Client: The target is small ribosomal subunit protein uS8 from Aquifex pyrophilus.

Target sequence: MSAVDPIADMFSAIKNAIMRRDAFLYVPSSKMKERILEVLKREGFIQDWEALKGEKYEEEFKKMKELAEKSPNPKMRRYLQQLIDYNKGTQYPLKIYLKYLDPKKRRSALTNIVRVSKGGRRVYAGVRTMPYVKRGLGIAIVSTDAGVMTDHEARKLRKGGEVIAFVW

Starting nanobody: QVQLQESGGGLVQPGGSLRLSCAASGFTISSYFMSWVRQAPGEGREWVSSISAGSGRTYYADSVKGRFTIARDNVKNTLYLLMDSLKSDDTAVYYCARESIRFSGVYDSWGQGTQVTVSS

The two are predicted to dock like this:
């Protein structure tokens, strides 16, 4: 996927990090990404997330620089480069803590996340047409005039909106 | 202080059913990712089932999927494991565990366990 869809890029990055059994990943910030991540955290698909601004950024950068200097693993240097690349202008890194069901990280809480509405084809649903994901075992992330929320929350508020993603 | 107390174990014949309970005190169970973990004699701990904070999403190990049901009663602050179609392989001590807030896979509180024995 090209850089034209930053939301899809975040979803791909999350899925790739899960396949590698990473504890966390970094993505460049946007307010929409933060709103989506808050839904994912609330629903238990990720463990946590945080915006790395100011002192939090400096602490993370220092810690990662030390790890990259001590480790032959190029992964730490890639993390350090991402912290540099994602902290430019008004942009800052988002750190996403991944959720696994067992201590050995064999099973992720997130099975899949699929981009639905795209720049070339926007997808909207009303309250009555709001889809159920995996017979209700998953969620749809919906952007409404009251905020970014799940299909369940949107139904309770009787609001439709743009269908951002399906998650299970 | 945080405490977890399991009950409901026992001896049951293959194909039988049991309901395990885990009474929690000192915290609200709906605020935490809660798990059942079992340990057979001479073996390591094996994750069985979990229920997420808030929405209550449920997860199951392949070995128990379709036979076990995890549930939570927020009024009684109690976690349950409903076990159906029990097999000899299910014989173990079953523990209730609470996951830490920040670190996935790290359990910061455990119960003492309850023995489940499946034998004819």
């Amino acid at each position: 996927m090209s850089a034209v869809d930053p939301i899809a890029d975040m979803f791909s990055a999350i899925k790739n990090a899960i396949m590698r059994r990473d504890a966390f990943l970094y993505v460049p910030s946007s307010k929409m990404k933060e709103r989506i991540l808050e839904v994912l955290k609330r629903e238990g698909f990720i463990q946590d997330w945080e915006a790395l601004k100011g002192e939090k950024y400096e602490e993370e950068f220092k810690k990662m620089k030390e790890l990259a200097e001590k480790s032959p693993n190029p992964k730490m240097r890639r993390y350090l480069q991402q912290l540099i690349d994602y902290n430019k202008g008004t942009q800052y890194p988002l750190k996403i803590y991944l959720k696994y069901l067992d201590p050995k990280k064999r099973r992720s809480a997130l099975t899949n996340i699929v981009r639905v509405s795209k720049g070339g084809r926007r997808v909207y649903a009303g309250v009555r047409t709001m889809p159920y994901v995996k017979r209700g075992l998953g969620i749809a992330i919906v952007s409404t005039d009251a905020g970014v929320m799940t299909d369940h929350e949107a139904r309770k508020l009787r609001k439709g909106g743009e269908v951002i993603a399906f998650v299970w | 202080q945080v405490q977890l107390q399991e009950s409901g174990g026992g001896l049951v014949q293959p194909g039988g059913s049991l309901r395990l309970s885990c009474a929690a005190s000192g915290f609200t169970i709906s605020s935490y990712f809660m798990s059942w973990v079992r340990q057979a004699p001479g073996e390591g701990r094996e994750w069985v089932s979990s229920i997420s904070a808030g929405s209550g999403r449920t997860y199951y190990a392949d070995s128990v999927k379709g036979r076990f049901t995890i549930a939570r009663d927020n009024v009684k602050n109690t976690l349950y494991l409903l076990m159906d179609s029990l097999k000899s392989d299910d014989t173990a001590v079953y523990y209730c565990a609470r996951e830490s807030i920040r670190f996935s896979g790290v359990y910061d509180s455990w119960g003492q366990g309850t023995q489940v024995t499946v034998s004819s």

Consultant: Every structure and binding outcome here is predicted, and none is measured.

Client: Numbering sequentially along each chain, does the nanobody mutation Arg57Val sacrifice binding strength?

Consultant: Yes, predicted strength falls sharply. In the starting design, our reference, Arg57 of the CDR2 loop forms a salt bridge with target Glu43, rests against Phe45 and Gly138, and hydrogen-bonds to the Leu137 backbone. Short, uncharged valine can make neither polar link, and the design has no reliable pose.

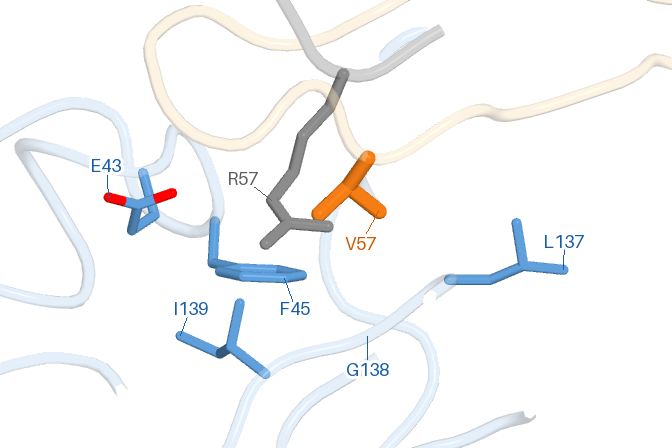
Arg57Val, with the old side chain in gray, the new in orange, and target residues including Glu43, Phe45 and Leu137 in blue. The close-ups each come from a single predicted structure, whose polar contacts are dashed; only those that persist from model to model count as bonds in the text.

Client: How's binding affected by Ser104Asp?

Consultant: Very negatively, by prediction. Ser104 in CDR3 lies against target Gln47 and Lys99 and hydrogen-bonds to the Tyr100 backbone. With aspartate, the placement becomes uncertain. A larger, charged group may fit poorly so near backbone, even beside a lysine.

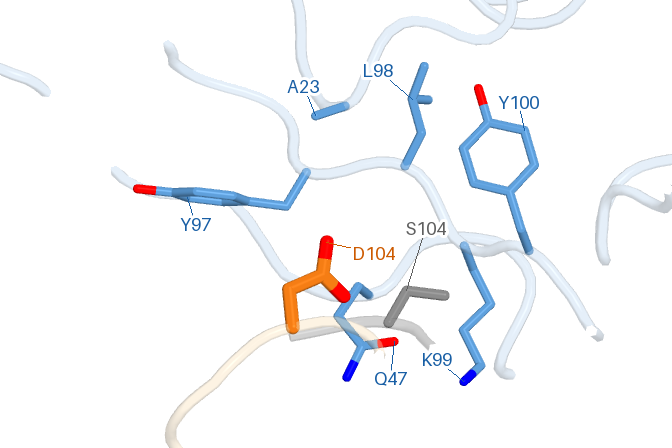
Ser104Asp laid onto the reference pose, with target Gln47, Lys99 and Tyr100.

Client: Is Tyr59Met worth pursuing for binding?

Consultant: No, it's expected to bind worse. Tyr59 in CDR2 leans on target Leu101. Methionine is hydrophobic but flexible, and perhaps covers that leucine less well than a flat ring, though its pose is too doubtful to tell.

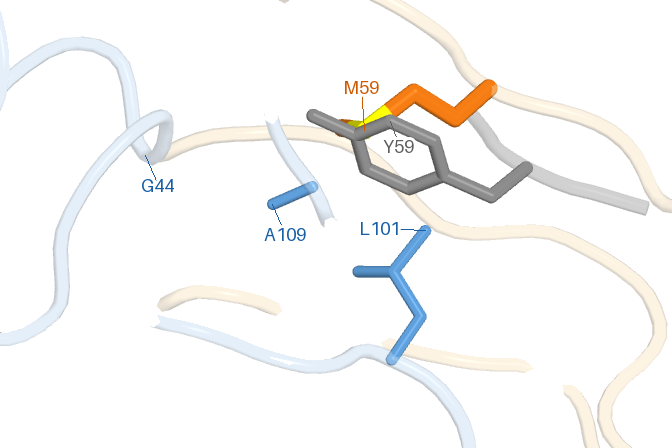
Tyr59Met, with target Gly44, Leu101 and Ala109.

Client: Does Phe33Trp sacrifice binding strength?

Consultant: No, modelled strength improves greatly, and this design becomes the reference. Phe33 in CDR1 contacts target Lys99 and Leu101. Tryptophan keeps both and reaches Gly44, so its broader ring probably fills the space better. Elsewhere, binder Ser55 gains a backbone hydrogen bond with target Arg42 and contact with Glu43, and binder Arg102 reaches target Glu50, while binder Ser104 leaves target Gln47.

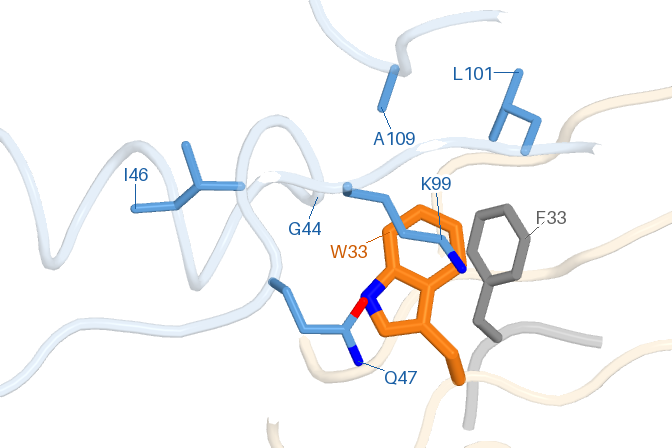
Phe33Trp, with target Gly44, Lys99 and Leu101.

Client: With Trp33 in place, how's binding affected by Arg57Ala?

Consultant: The prediction is much worse. Here Arg57 hydrogen-bonds to the backbones of target Glu43 and Leu137 and lies against Glu43 and Phe45. Alanine only grazes Glu43, the nanobody shifts, and its Trp33 loses target Leu101. That suggests the arginine helps position the wider interface.

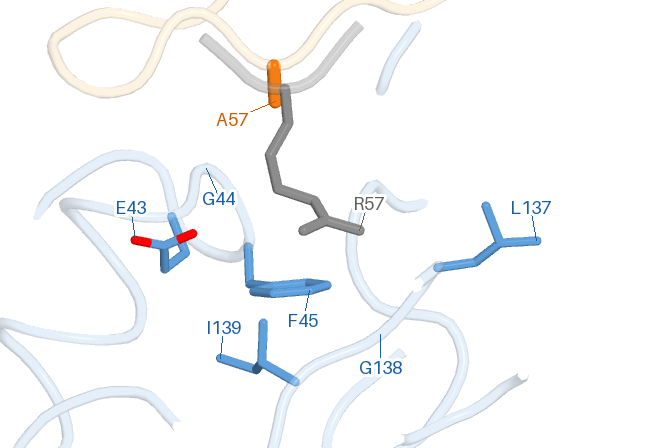
Arg57Ala, with target Glu43, Phe45 and Leu137.

Client: Is Arg102Thr worth pursuing?

Consultant: No, computed binding is far weaker. Arg102 in CDR3 forms salt bridges with target Asp48 and Glu50 and touches Tyr97. Threonine keeps only Tyr97, and binder Ser55 loses its bond to target Arg42. Leaving the acidic pair without a positive partner is the likely cost.

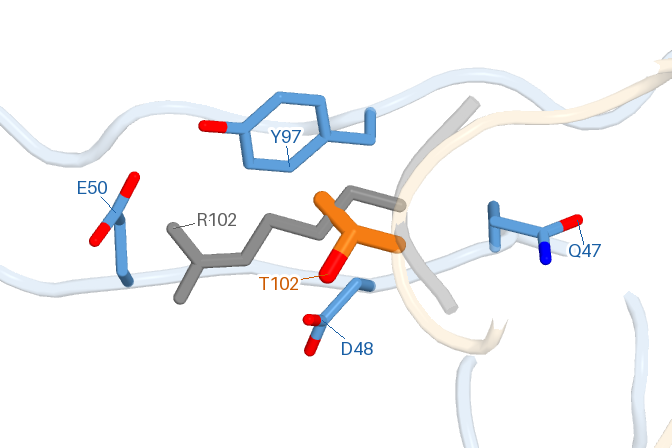
Arg102Thr, with target Asp48, Glu50 and Tyr97.

Client: Does Arg102Leu sacrifice strength?

Consultant: Yes, a large loss is predicted, with no trustworthy pose. Leucine can mimic arginine's hydrocarbon stem but not its salt bridges to target Asp48 and Glu50, so hydrophobic bulk seems insufficient.

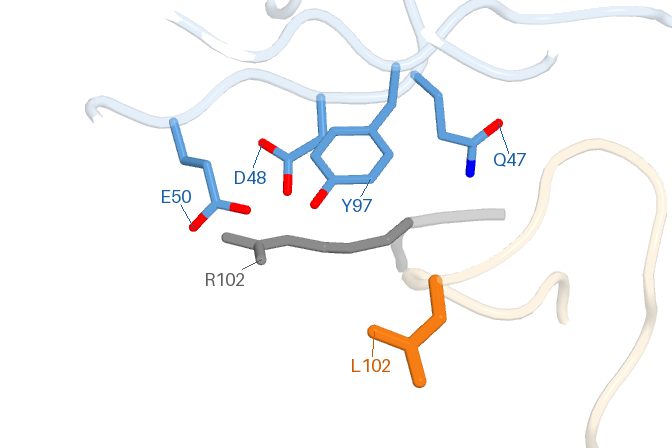
Arg102Leu laid onto the reference pose, with target Asp48, Glu50 and Tyr97.

Client: How's binding affected by Arg102Gln?

Consultant: Very negatively in the model, and the placement is unresolved. Glutamine is fairly long and can hydrogen-bond, but it is neutral. All three replacements point to this reference needing arginine's charge or reach.

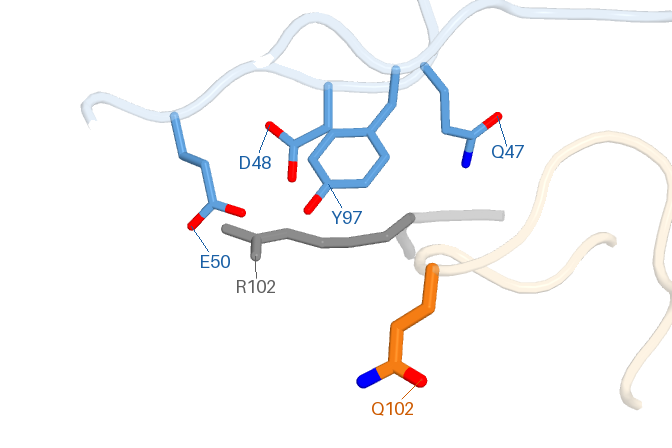
Arg102Gln, with target Asp48, Glu50 and Tyr97.

Client: Is the Ser104Gly design worth pursuing?

Consultant: No, it's predicted to bind far worse. Ser104 touches target Lys99 and bonds to the Tyr100 backbone, whereas glycine gives no dependable pose. Removing the side chain may cost contact and loosen the loop. Taken with aspartate, this suggests a small, neutral polar residue suits the spot.

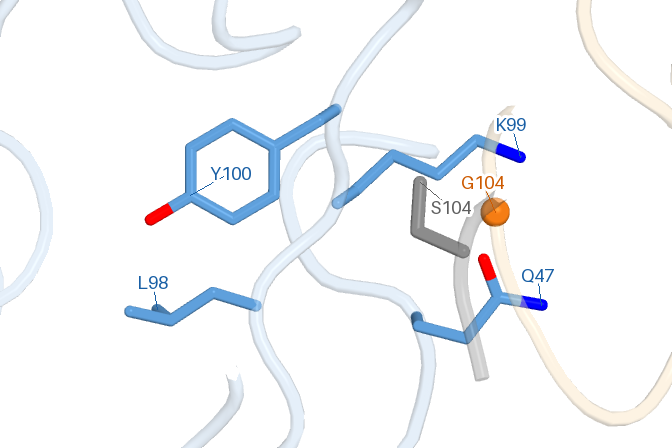
Ser104Gly, with target Lys99 and Tyr100.

Client: Does Ser52Leu sacrifice binding strength?

Consultant: Yes, computed strength drops steeply. Ser52 in CDR2 only brushes target Glu43 and Gly44, yet the leucine design cannot be placed with confidence. There may simply be no room for a bulkier side chain.

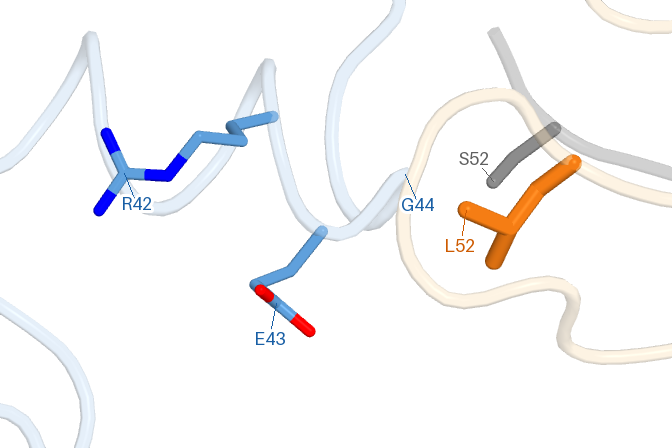
Ser52Leu, with target Arg42, Glu43 and Gly44.

Client: How's binding affected by Glu99Leu?

Consultant: Very positively, by prediction, making Phe33Trp/Glu99Leu the reference. Binder Glu99 in CDR3 forms a salt bridge with target Lys99, while leucine just skims target Lys99, Tyr100 and Leu101. However, the pose shifts: binder Trp33 reaches target Ala109, binder Arg57 settles against target Leu137, and binder Ser104 bonds to the target's Leu98 backbone. Binder Trp47 gives up target Asp102, and binder Ser55 gives up target Arg42 and Glu43. The benefit may come from this reseating, or from no longer partly burying a charge.

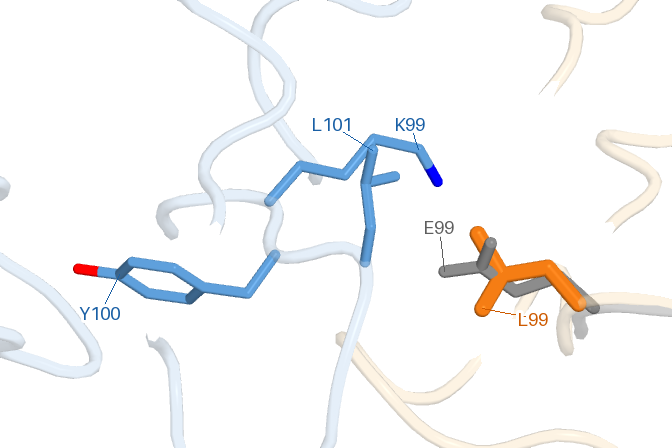
Glu99Leu, with the old binder laid onto the new pose beside target Lys99, Tyr100 and Leu101.

Client: Is Ser50Gly worth pursuing on that reference?

Consultant: No, expected binding is much weaker, and the pose is uncertain. Ser50 in CDR2 has only glancing contact with target Leu101, so its contacts don't explain a loss this large.

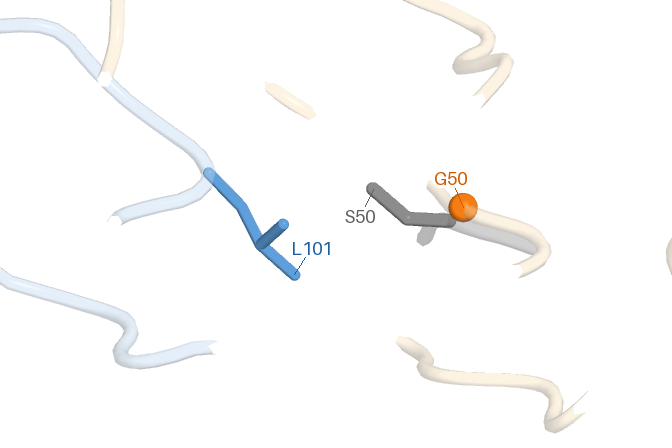
Ser50Gly, with target Leu101.

Client: Does Arg57Val sacrifice strength in the shifted pose?

Consultant: Yes, the predicted loss is again large. Arg57 now bonds to the backbone of target Glu43 and lies along Phe45 and Leu137. Valine yields no convincing pose, presumably because it lacks the length and a side-chain hydrogen-bond donor.

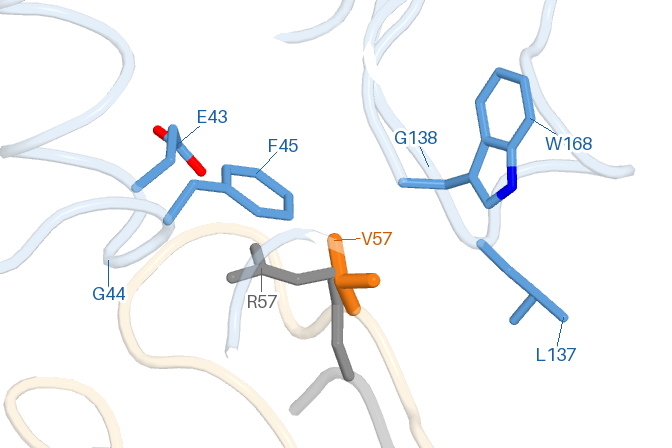
Arg57Val, with target Glu43, Phe45 and Leu137.

Client: How's binding affected by Arg57Asn?

Consultant: Modelled binding suffers badly, with no settled placement. Asparagine can donate hydrogen bonds, but is probably too short to reach the target's Glu43 backbone while covering Phe45 and Leu137.

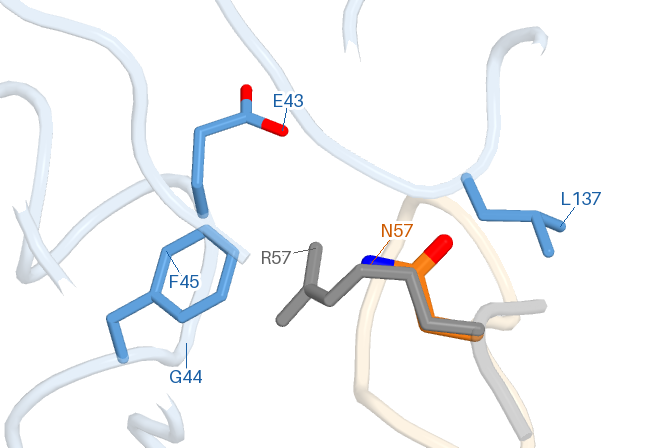
Arg57Asn, with target Glu43, Phe45 and Leu137.

Client: Is Gly105Val worth pursuing?

Consultant: No, it's computed to bind far worse. Gly105 in CDR3 makes a backbone-to-backbone hydrogen bond with target Tyr100. Valine leaves the pose in doubt, perhaps because its branched side chain blocks that close approach or strains the loop.

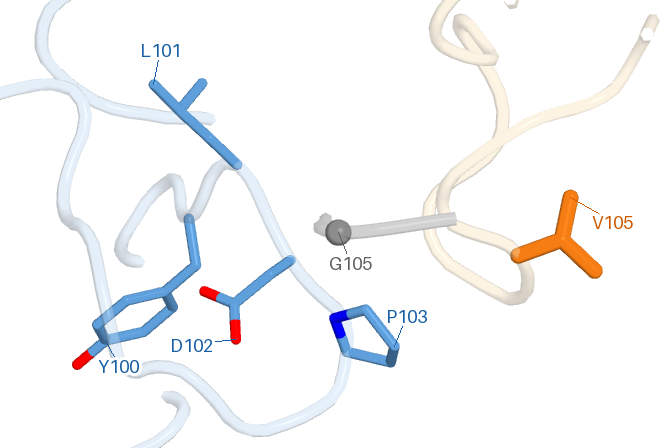
Gly105Val laid onto the reference pose, with target Tyr100, Leu101 and Pro103.

Client: Does Arg57Ile sacrifice binding strength?

Consultant: Yes, heavily, according to the prediction. Isoleucine preserves the contacts with target Phe45 and Leu137 but loses the hydrogen bond to the Glu43 backbone. Covering the hydrophobic patch is apparently not enough without arginine's charged, hydrogen-bonding tip.

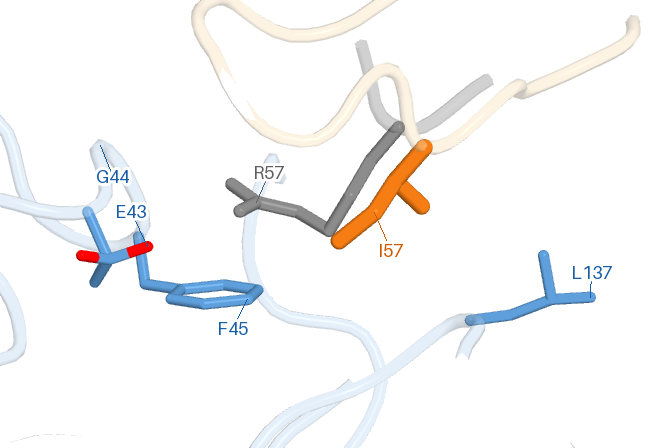
Arg57Ile, with target Glu43, Phe45 and Leu137.

Client: How's binding affected by Leu99Gln?

Consultant: Negatively, in the model. Both side chains only skirt target Lys99, Tyr100 and Leu101, and binder Trp47 even regains target Asp102, so the contacts offer no clear cause. Since leucine outperforms both glutamate and glutamine, the position may prefer a nonpolar residue.

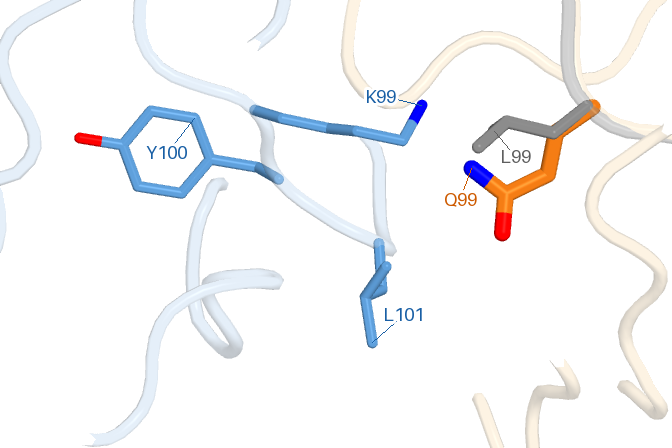
Leu99Gln, with target Lys99, Tyr100 and Leu101.

Client: Is Arg57Glu worth pursuing?

Consultant: No, predicted binding is far poorer, without a credible pose. Glutamate cannot donate arginine's hydrogen bond to the backbone of target Glu43, and that residue's acidic side chain may also repel it.

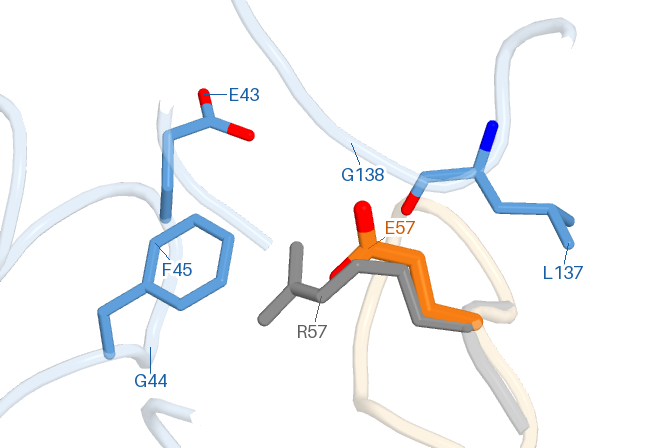
Arg57Glu laid onto the reference pose, with target Glu43, Phe45 and Leu137.

Client: Which design is best overall?

Consultant: Phe33Trp/Glu99Leu, which has a confidently modelled interface and is predicted to bind far better than the start.

Its sequence: QVQLQESGGGLVQPGGSLRLSCAASGFTISSYWMSWVRQAPGEGREWVSSISAGSGRTYYADSVKGRFTIARDNVKNTLYLLMDSLKSDDTAVYYCARLSIRFSGVYDSWGQGTQVTVSS

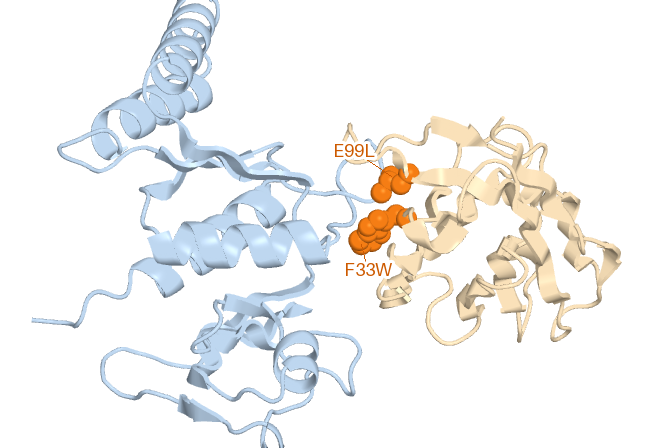
The whole final complex, with the target in pale blue, the binder in pale orange, and the Phe33Trp/Glu99Leu side chains as orange spheres.

Client: What does this target want from a binder?

Consultant: The predictions favor aromatic cover for target Leu101, supplied by binder Trp33, Tyr59 and framework Trp47, with the larger ring preferred at 33. They favor arginine at binder position 57, where it both lies along target Phe45 and Leu137 and bonds to the Glu43 backbone. Every replacement tried there fares far worse.

In CDR3, they favor nonpolar leucine at 99, even at the price of a salt bridge, and small residues where the loop bonds to the target's backbone: Ser104 to Leu98 and Tyr100, and Gly105 to Tyr100. Binder Ile101 and Tyr107 add hydrogen bonds to target Gln47 and Leu101 respectively, but are untested. Binder Arg102 is sensible to keep, although its evidence predates the pose shift and it is not among the final design's main contacts.

The predictions argue against bulk at binder positions 52 and 105, glycine at 50 or 104, aspartate at 104 and methionine at 59. Even the lightly contacting Ser50 and Ser52 appear best left in place.